The target was a MarR family transcriptional regulator from Actinomycetota.

Target sequence: MTTDGTGDPPWLDETEQAVWRQYISVMRLLPDRLSASLSRAHGLTLIDYEVLARLSEAPLRRMRMTELAEGALLSKSRLSHQISRMEKEGLVRREPCETDGRGFFAVLTDQGWDKLLASVPLHVRDVRESFISPLSREQLVALGDALDVIGKGLEPGRG

Starting minibinder sequence: MSAYEIIEEKHKKLMELIKKYDFGKDGEDIAWAVNQVARYARLKNSDVDVKSVASKLAKLVELLEENGKLTEEARKLAKEIIEEAKKFRKFV

Predicted starting complex, target first:
């Protein structure tokens, strides 16, 4: 049902509204909790961790900035700001892409590698305790199915 | 020298060789696999035979230094390392 200015909005019913508000609340509270835990123990934000983790998975511990932004679901400008801050802390560095005269790689430093690996046990524990353990196996599977359906509708280029 | 330290040393050397000789997609797959092993060896992920991988990686690096290309023996070792790397659980 579309709202083209000639009909009522497609209001959510009581159940739909409750689920929607619960989803939004979790989506705001959980990242903040994970980020606070990483920050207190390791001086990393959650976004710092995600950048380091993705770079650590790359074949040469480096990724083109555009690919990293896409994978991290950040705008190019937001990623650029993120990388600059992490460079100041010695966790990553930029390298010019010699085969692409205008592109840059984000490169994981030895210090960034060590910081990531030190933080992984805490982060795994936090995700386990905050997101996985509270759910029954049935709830976890159902949530995964629902998120997959919704997420596929949100992917770029999906008509 | 621990198996982890051997893996880190040889991983760095492998990265240099891949940049120097350009093994294409095979080089990228090998680098990925060795990164996974290095990450999890240090974190003691129990699914991986770290000592066996360290030995195979040391031999692979030796073959690449000697030949500057992926010989059949090198490809066999690389395949074994890649299969072991697939046993890792991904970072969250």
């Amino acid at each position: 049902m579309t709202t083209d200015g000639t009909g009522d909005p497609p209001w959510l019913d009581e159940t739909e509204q409750a689920v929607w508000r619960q989803y939004i609340s979790v989506m705001r509270l959980l990242p903040d909790r994970l980020s606070a835990s990483l920050s207190r123990a390791h001086g990393l934000t959650l976004i710092d961790y995600e950048v380091l983790a993705r770079l650590s998975e790359a074949p040469l511990r480096r990724m083109r900035m555009t690919e990293l932004a896409e994978g991290a679901l950040l705008s190019k400008s937001r990623l650029s700001h993120q990388i600059s801050r992490m460079e100041k802390e010695g966790l990553v560095r930029r390298e010019p892409c010699e085969t692409d005269g205008r592109g840059f790689f984000a490169v994981l430093t030895d210090q960034g590698w060590d910081k990531l690996l030190a933080s992984v046990p805490l982060h795994v524990r936090d995700v386990r305790e905050s997101f996985i353990s509270p759910l029954s196996r049935e709830q976890l599977v159902a949530l995964g199915d629902a998120l997959d359906v919704i997420g596929k509708g949100l992917e770029p280029g999906r008509g | 020298m621990s198996a982890y330290e051997i893996i880190e040393e040889k991983h760095k050397k492998l990265m240099e060789l891949i940049k120097k000789y350009d093994f294409g997609k095979d080089g990228e797959d090998i680098a990925w696999a060795v990164n996974q092993v290095a990450r999890y060896a240090r974190l003691k992920n129990s699914d991986v035979d770290v000592k066996s991988v360290a030995s195979k990686l040391a031999k692979l690096v030796e073959l690449l230094e000697e030949n500057g290309k992926l010989t059949e023996e090198a490809r066999k070792l690389a395949k074994e390392i890649i299969e072991e790397a697939k046993k890792f659980r991904k970072f969250v």

Every structure and outcome here came from computation rather than measurement.

The first trial checked the binder substitutions K19->N/L43->E in silico, and they looked like a downgrade. In the starting design, K19 lay against target L60, near the like charge of target R62, while L43 nestled against target L117, V120 and P121. The variant could not be placed reliably on the target. A carboxylate facing that nonpolar patch was a plausible cost, though the substitutions were not separated here. The start remained the parent sequence.

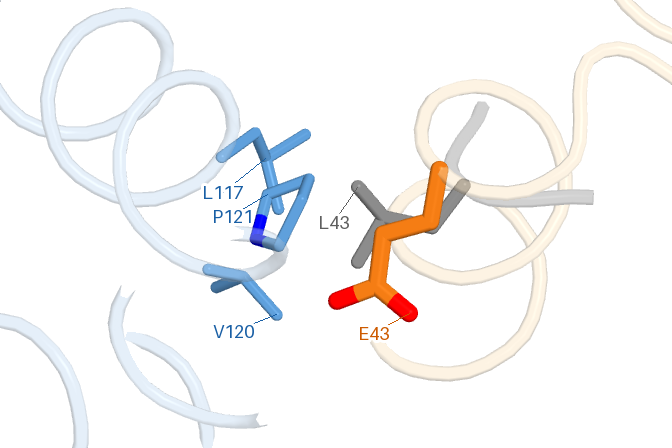
Binder L43->E is shown with the old side chain gray, the new one orange, and target L117, V120 and P121 blue. Dashes in these pictures mark polar contacts in a single prediction; a bond that most other predictions lack is treated as absent in the text.

Judged against the parent sequence, the Q36->F/V92->I variant's predicted hold was looser. Binder Q36 had only grazed target S56 and E57, whereas the terminal V92 had hydrogen-bonded through its backbone to target Y49 and rested against H123, V124 and V127. With no dependable model of the new complex, neither substitution could be singled out.

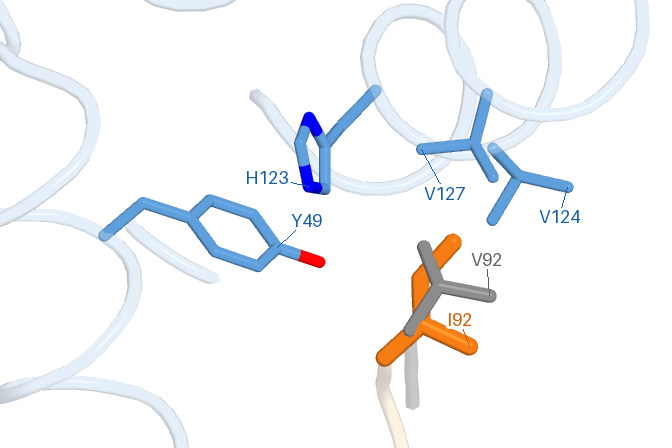
Binder V92->I is shown beside target Y49, H123, V124 and V127.

Binding-wise, R39->F/V92->I was predicted to be about unchanged, so the parent sequence stayed. On the binder's second helix, R39 had formed a salt bridge with target E57 and leaned on W113 and L117. Phenylalanine gave up the bridge but also reached target L116 and V120. Meanwhile, I92 only brushed target Y49 and H123, and contacts elsewhere with target L60, R61 and D114 were lost. Gains and losses may have cancelled.

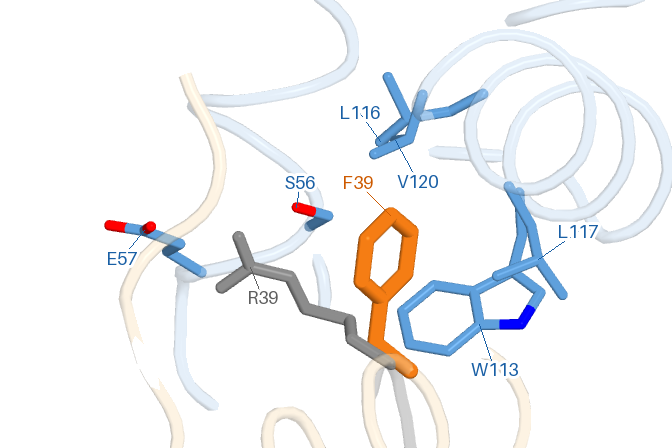
Binder R39->F is shown among target S56, E57, W113, L116, L117 and V120.

Checked in silico, R39->F/K90->R looked like an upgrade and became the parent sequence. F39 again covered target W113, L116, L117 and V120, a hydrophobic surface suited to an aromatic ring. Where K90 had no steady partner, R90 took over the salt bridge to target E57, and neighbouring binder F91 shifted onto target H123, V124 and V127. The pair may have covered the patch while still satisfying the acid, but the credit belonged to both together.

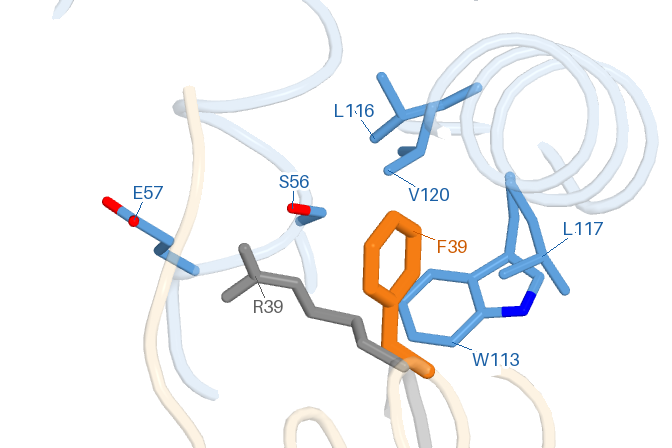
Binder R39->F is drawn with target S56, E57, W113, L116, L117 and V120.

Against this new parent sequence, the modelled hold of N35->M/F91->Q was far looser. Binder N35 had hydrogen-bonded to the backbone of target S56 and A58 and touched R61 and W113, while F91 had occupied the largely nonpolar site around target V124. No reliable arrangement emerged for the variant. Methionine lacks asparagine's amide and glutamine lacks phenylalanine's oily ring, so either could have hurt.

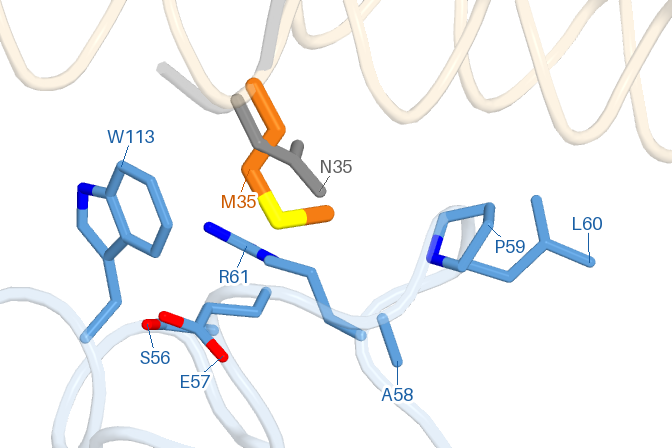
Binder N35->M is overlaid on the earlier design's pose, with target S56, E57, A58, P59, L60, R61 and W113.

Predicted binding was greatly improved by S46->P, which was carried forward. Neither residue at this binder loop position made steady contact with the target. Elsewhere, binder R42 regained a salt bridge to target D114, while N35 lost its bond to target A58 and A38 left target W113. Those shifts did not explain so large a gain; proline may have stiffened the loop in a useful shape.

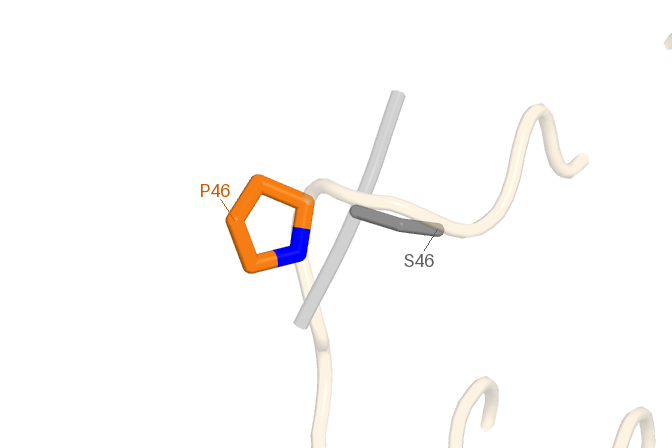
Binder S46->P is shown with no target residue near enough to draw.

The next trial, N35->L, came out of the computation as a downgrade. In the current parent sequence, N35 hydrogen-bonded to the backbone of target P59 and touched W113. Leucine lay against target R61 and W113 but could not make that bond. Although binder Q36 gained a bond to the backbone of target S56, the result suggested that position 35 preferred a small polar amide.

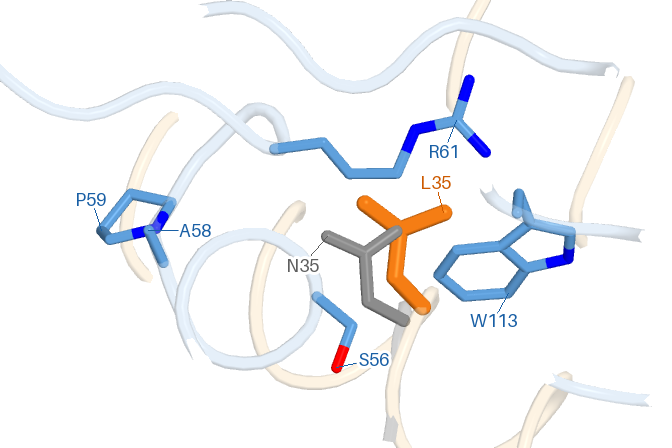
Binder N35->L is shown near target S56, A58, P59, R61 and W113.

Compared with the parent sequence, Q36->R had a far looser predicted hold. The glutamine, on the second helix, had only skimmed target S56 and E57, and arginine formed a salt bridge with E57. That sounded favourable, so the contacts did not explain the loss. Perhaps the longer, charged side chain was costly to accommodate there.

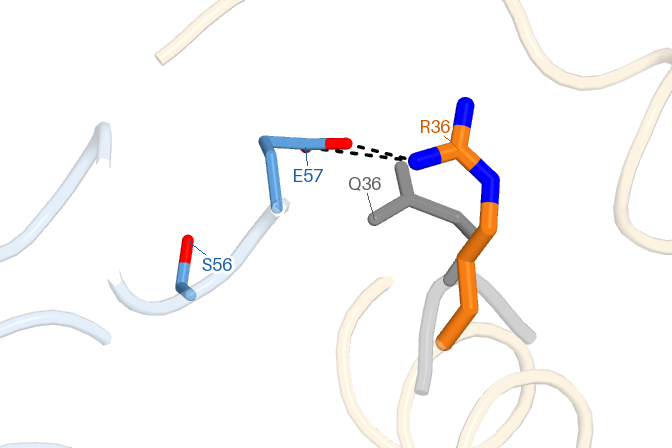
Binder Q36->R is shown facing target S56 and E57.

Computed binding was impaired for W32->K/F91->Q. Binder W32 had hydrogen-bonded to the backbone of target E57, whereas lysine simply rested on target P59. F91, by now sitting against target Y49 and A53, became a glutamine that scarcely reached target V124. Losing either the indole's bond or the nonpolar contact could have mattered, and new bonds from binder N35 to the target backbone did not compensate.

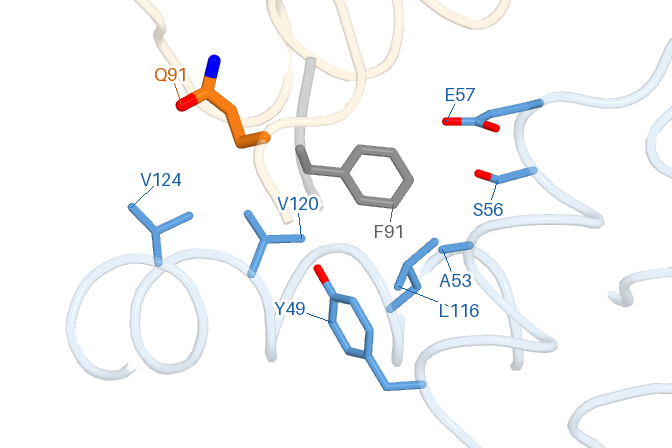
Binder F91->Q is shown with target Y49, A53, S56, E57, L116, V120 and V124.

In silico, R42->K/F91->I looked like an upgrade, and both substitutions joined the parent sequence. K42 kept arginine's contact with target L117 but lost the bridge to D114. At position 91, the ring's contacts with target Y49 and A53 gave way to isoleucine's with A53, L116 and V120. Binder V92 recovered target Y49 and V124, and Q36 bonded to the backbone of target S56. A branched aliphatic residue may have seated the tail better, though its effect was not isolated.

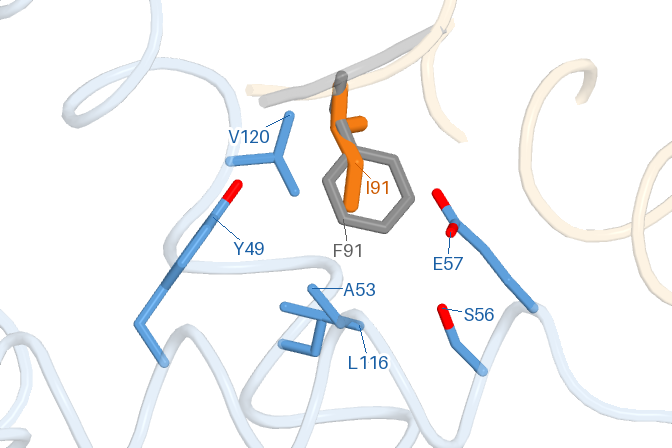
Binder F91->I is shown with target Y49, A53, S56, E57, L116 and V120.

Judged against that parent sequence, H11->Y/F23->L was expected to hold more loosely. On the first helix, H11 had lightly touched target R61 and W113, and tyrosine both lay against R61 and hydrogen-bonded to it. Binder loop position 23 had no steady target contact before or after. Binder N35 lost its contact with R61, but the interface offered no clear explanation, and an effect on the binder's own fold remained possible.

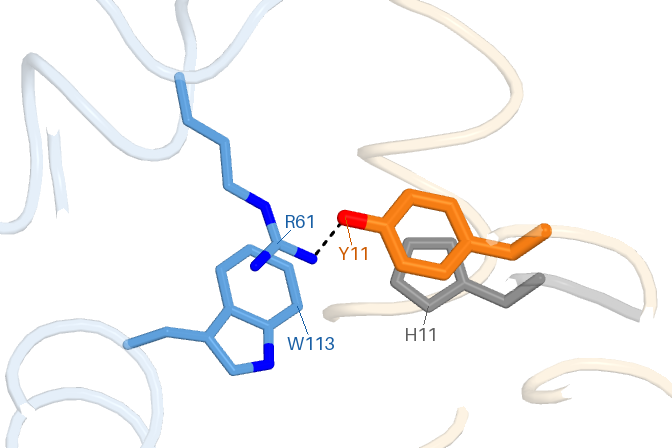
Binder H11->Y is shown beside target R61 and W113.

Binding-wise, Q36->R/F39->W was predicted to be severely impaired. R36 traded glutamine's bond to the backbone of target S56 for a salt bridge with E57. W39 kept phenylalanine's partners and added target S56, but binder I91 lost target A53 and L116, and R90 came near the like charge of target R54. Since Q36->R had already fared badly alone, tryptophan could not be judged separately.

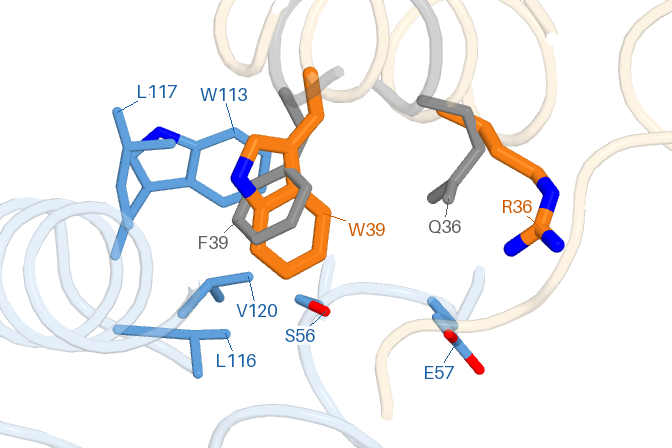
Binder Q36->R/F39->W is shown among target S56, E57, W113, L116, L117 and V120.

Checked computationally, G27->K looked like an upgrade and was kept. Glycine, early in the second helix, had made no steady contact, whereas lysine lay against target L60. Binder A31 also met L60, and E28 returned to target P59. Lysine's long hydrocarbon stem probably suited the leucine, and replacing glycine may also have steadied the helix.

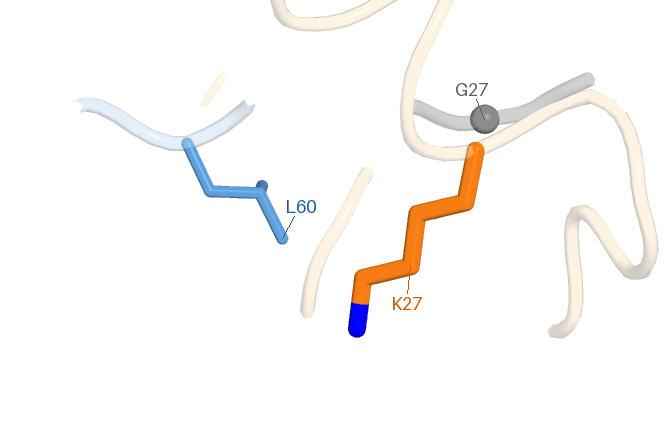
Binder G27->K is shown next to target L60.

Relative to the updated parent sequence, the modelled grip of E28->V/F39->I was far looser. Valine touched target P59 just as glutamate had. Isoleucine retained target W113 and L117 but lost phenylalanine's contact with L116. The smaller side chain may have underfilled that patch, although this trial alone could not divide the blame.

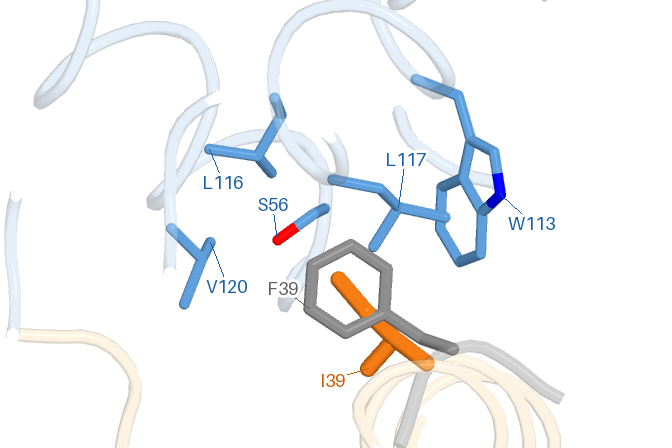
Binder F39->I is shown with target S56, W113, L116, L117 and V120.

Predicted binding was badly impaired by L43->E alone. Glutamate sat against target L117 and V120, as leucine had, and binder F39 even gained contact with V120. The partners at position 43 were the same, but the chemistry was not: a carboxylate held against nonpolar side chains probably gave up water without receiving a compensating bond.

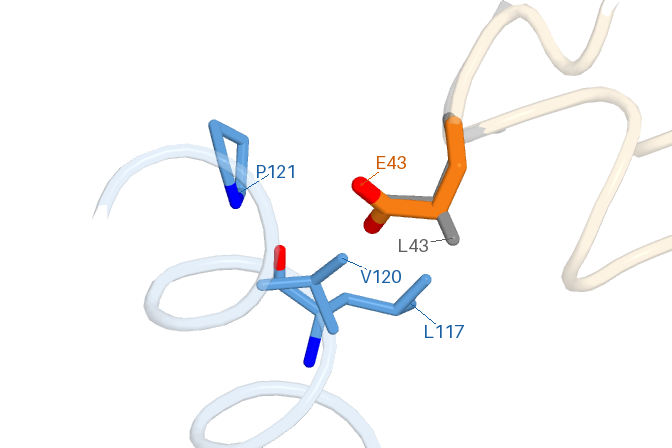
Binder L43->E is shown against target L117, V120 and P121.

Tested by itself in silico, E28->V looked like a downgrade. Both residues touched target P59, and binder W32 gained contact with it too, so the contacts left the loss unexplained. Valine's weaker helix preference was one possibility. The drop was smaller than with E28->V/F39->I, suggesting that F39->I had carried its own cost.

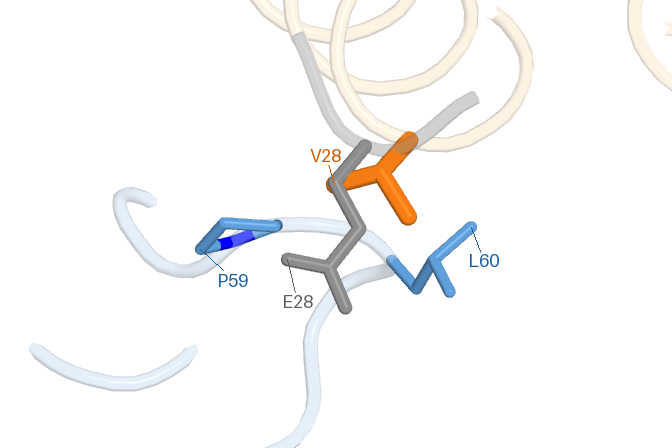
Binder E28->V is shown near target P59 and L60.

The best design overall carried G27->K/R39->F/R42->K/S46->P/K90->R/F91->I. It was predicted to bind far better than the start, with a confidently modelled interface.

Final sequence: MSAYEIIEEKHKKLMELIKKYDFGKDKEDIAWAVNQVAFYAKLKNPDVDVKSVASKLAKLVELLEENGKLTEEARKLAKEIIEEAKKFRRIV

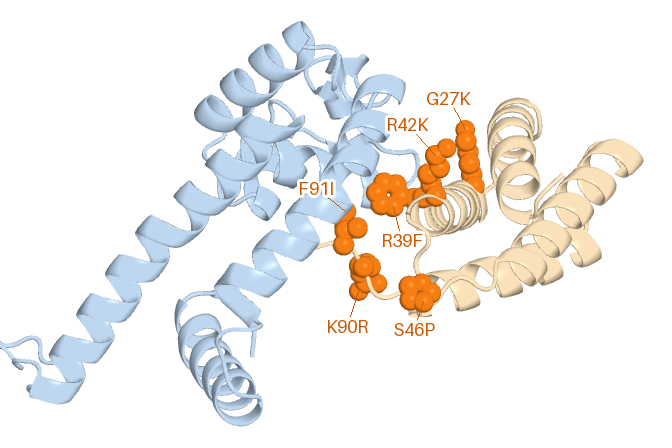
The whole final complex is shown with the target pale blue, the binder pale orange, and side chains that differ from the start as orange spheres.

So what did this target want? The predictions favoured nonpolar cover for its helical patch of W113, L116, L117 and V120, supplied by binder F39 and L43, with K42 alongside. In the binder's tail, they favoured isoleucine at 91, against target A53, L116 and V120, and valine at 92, reaching target Y49, H123, V124 and V127, although those positions were only tested in paired substitutions.

Around the target's stretch from S56 to R61, the predictions favoured polar groups able to bond to backbone, as binder W32, N35 and Q36 offered, together with K27 against target L60 and E28 against target P59. Away from the interface, they strongly favoured proline at binder position 46.

They argued against an acid at binder position 43, arginine at 36, leucine at 35 and valine at 28, and less directly against isoleucine at 39 and glutamine at 91. An added salt bridge or hydrogen bond was no guarantee of better predicted binding, and side chains that matched their surroundings appeared to matter more.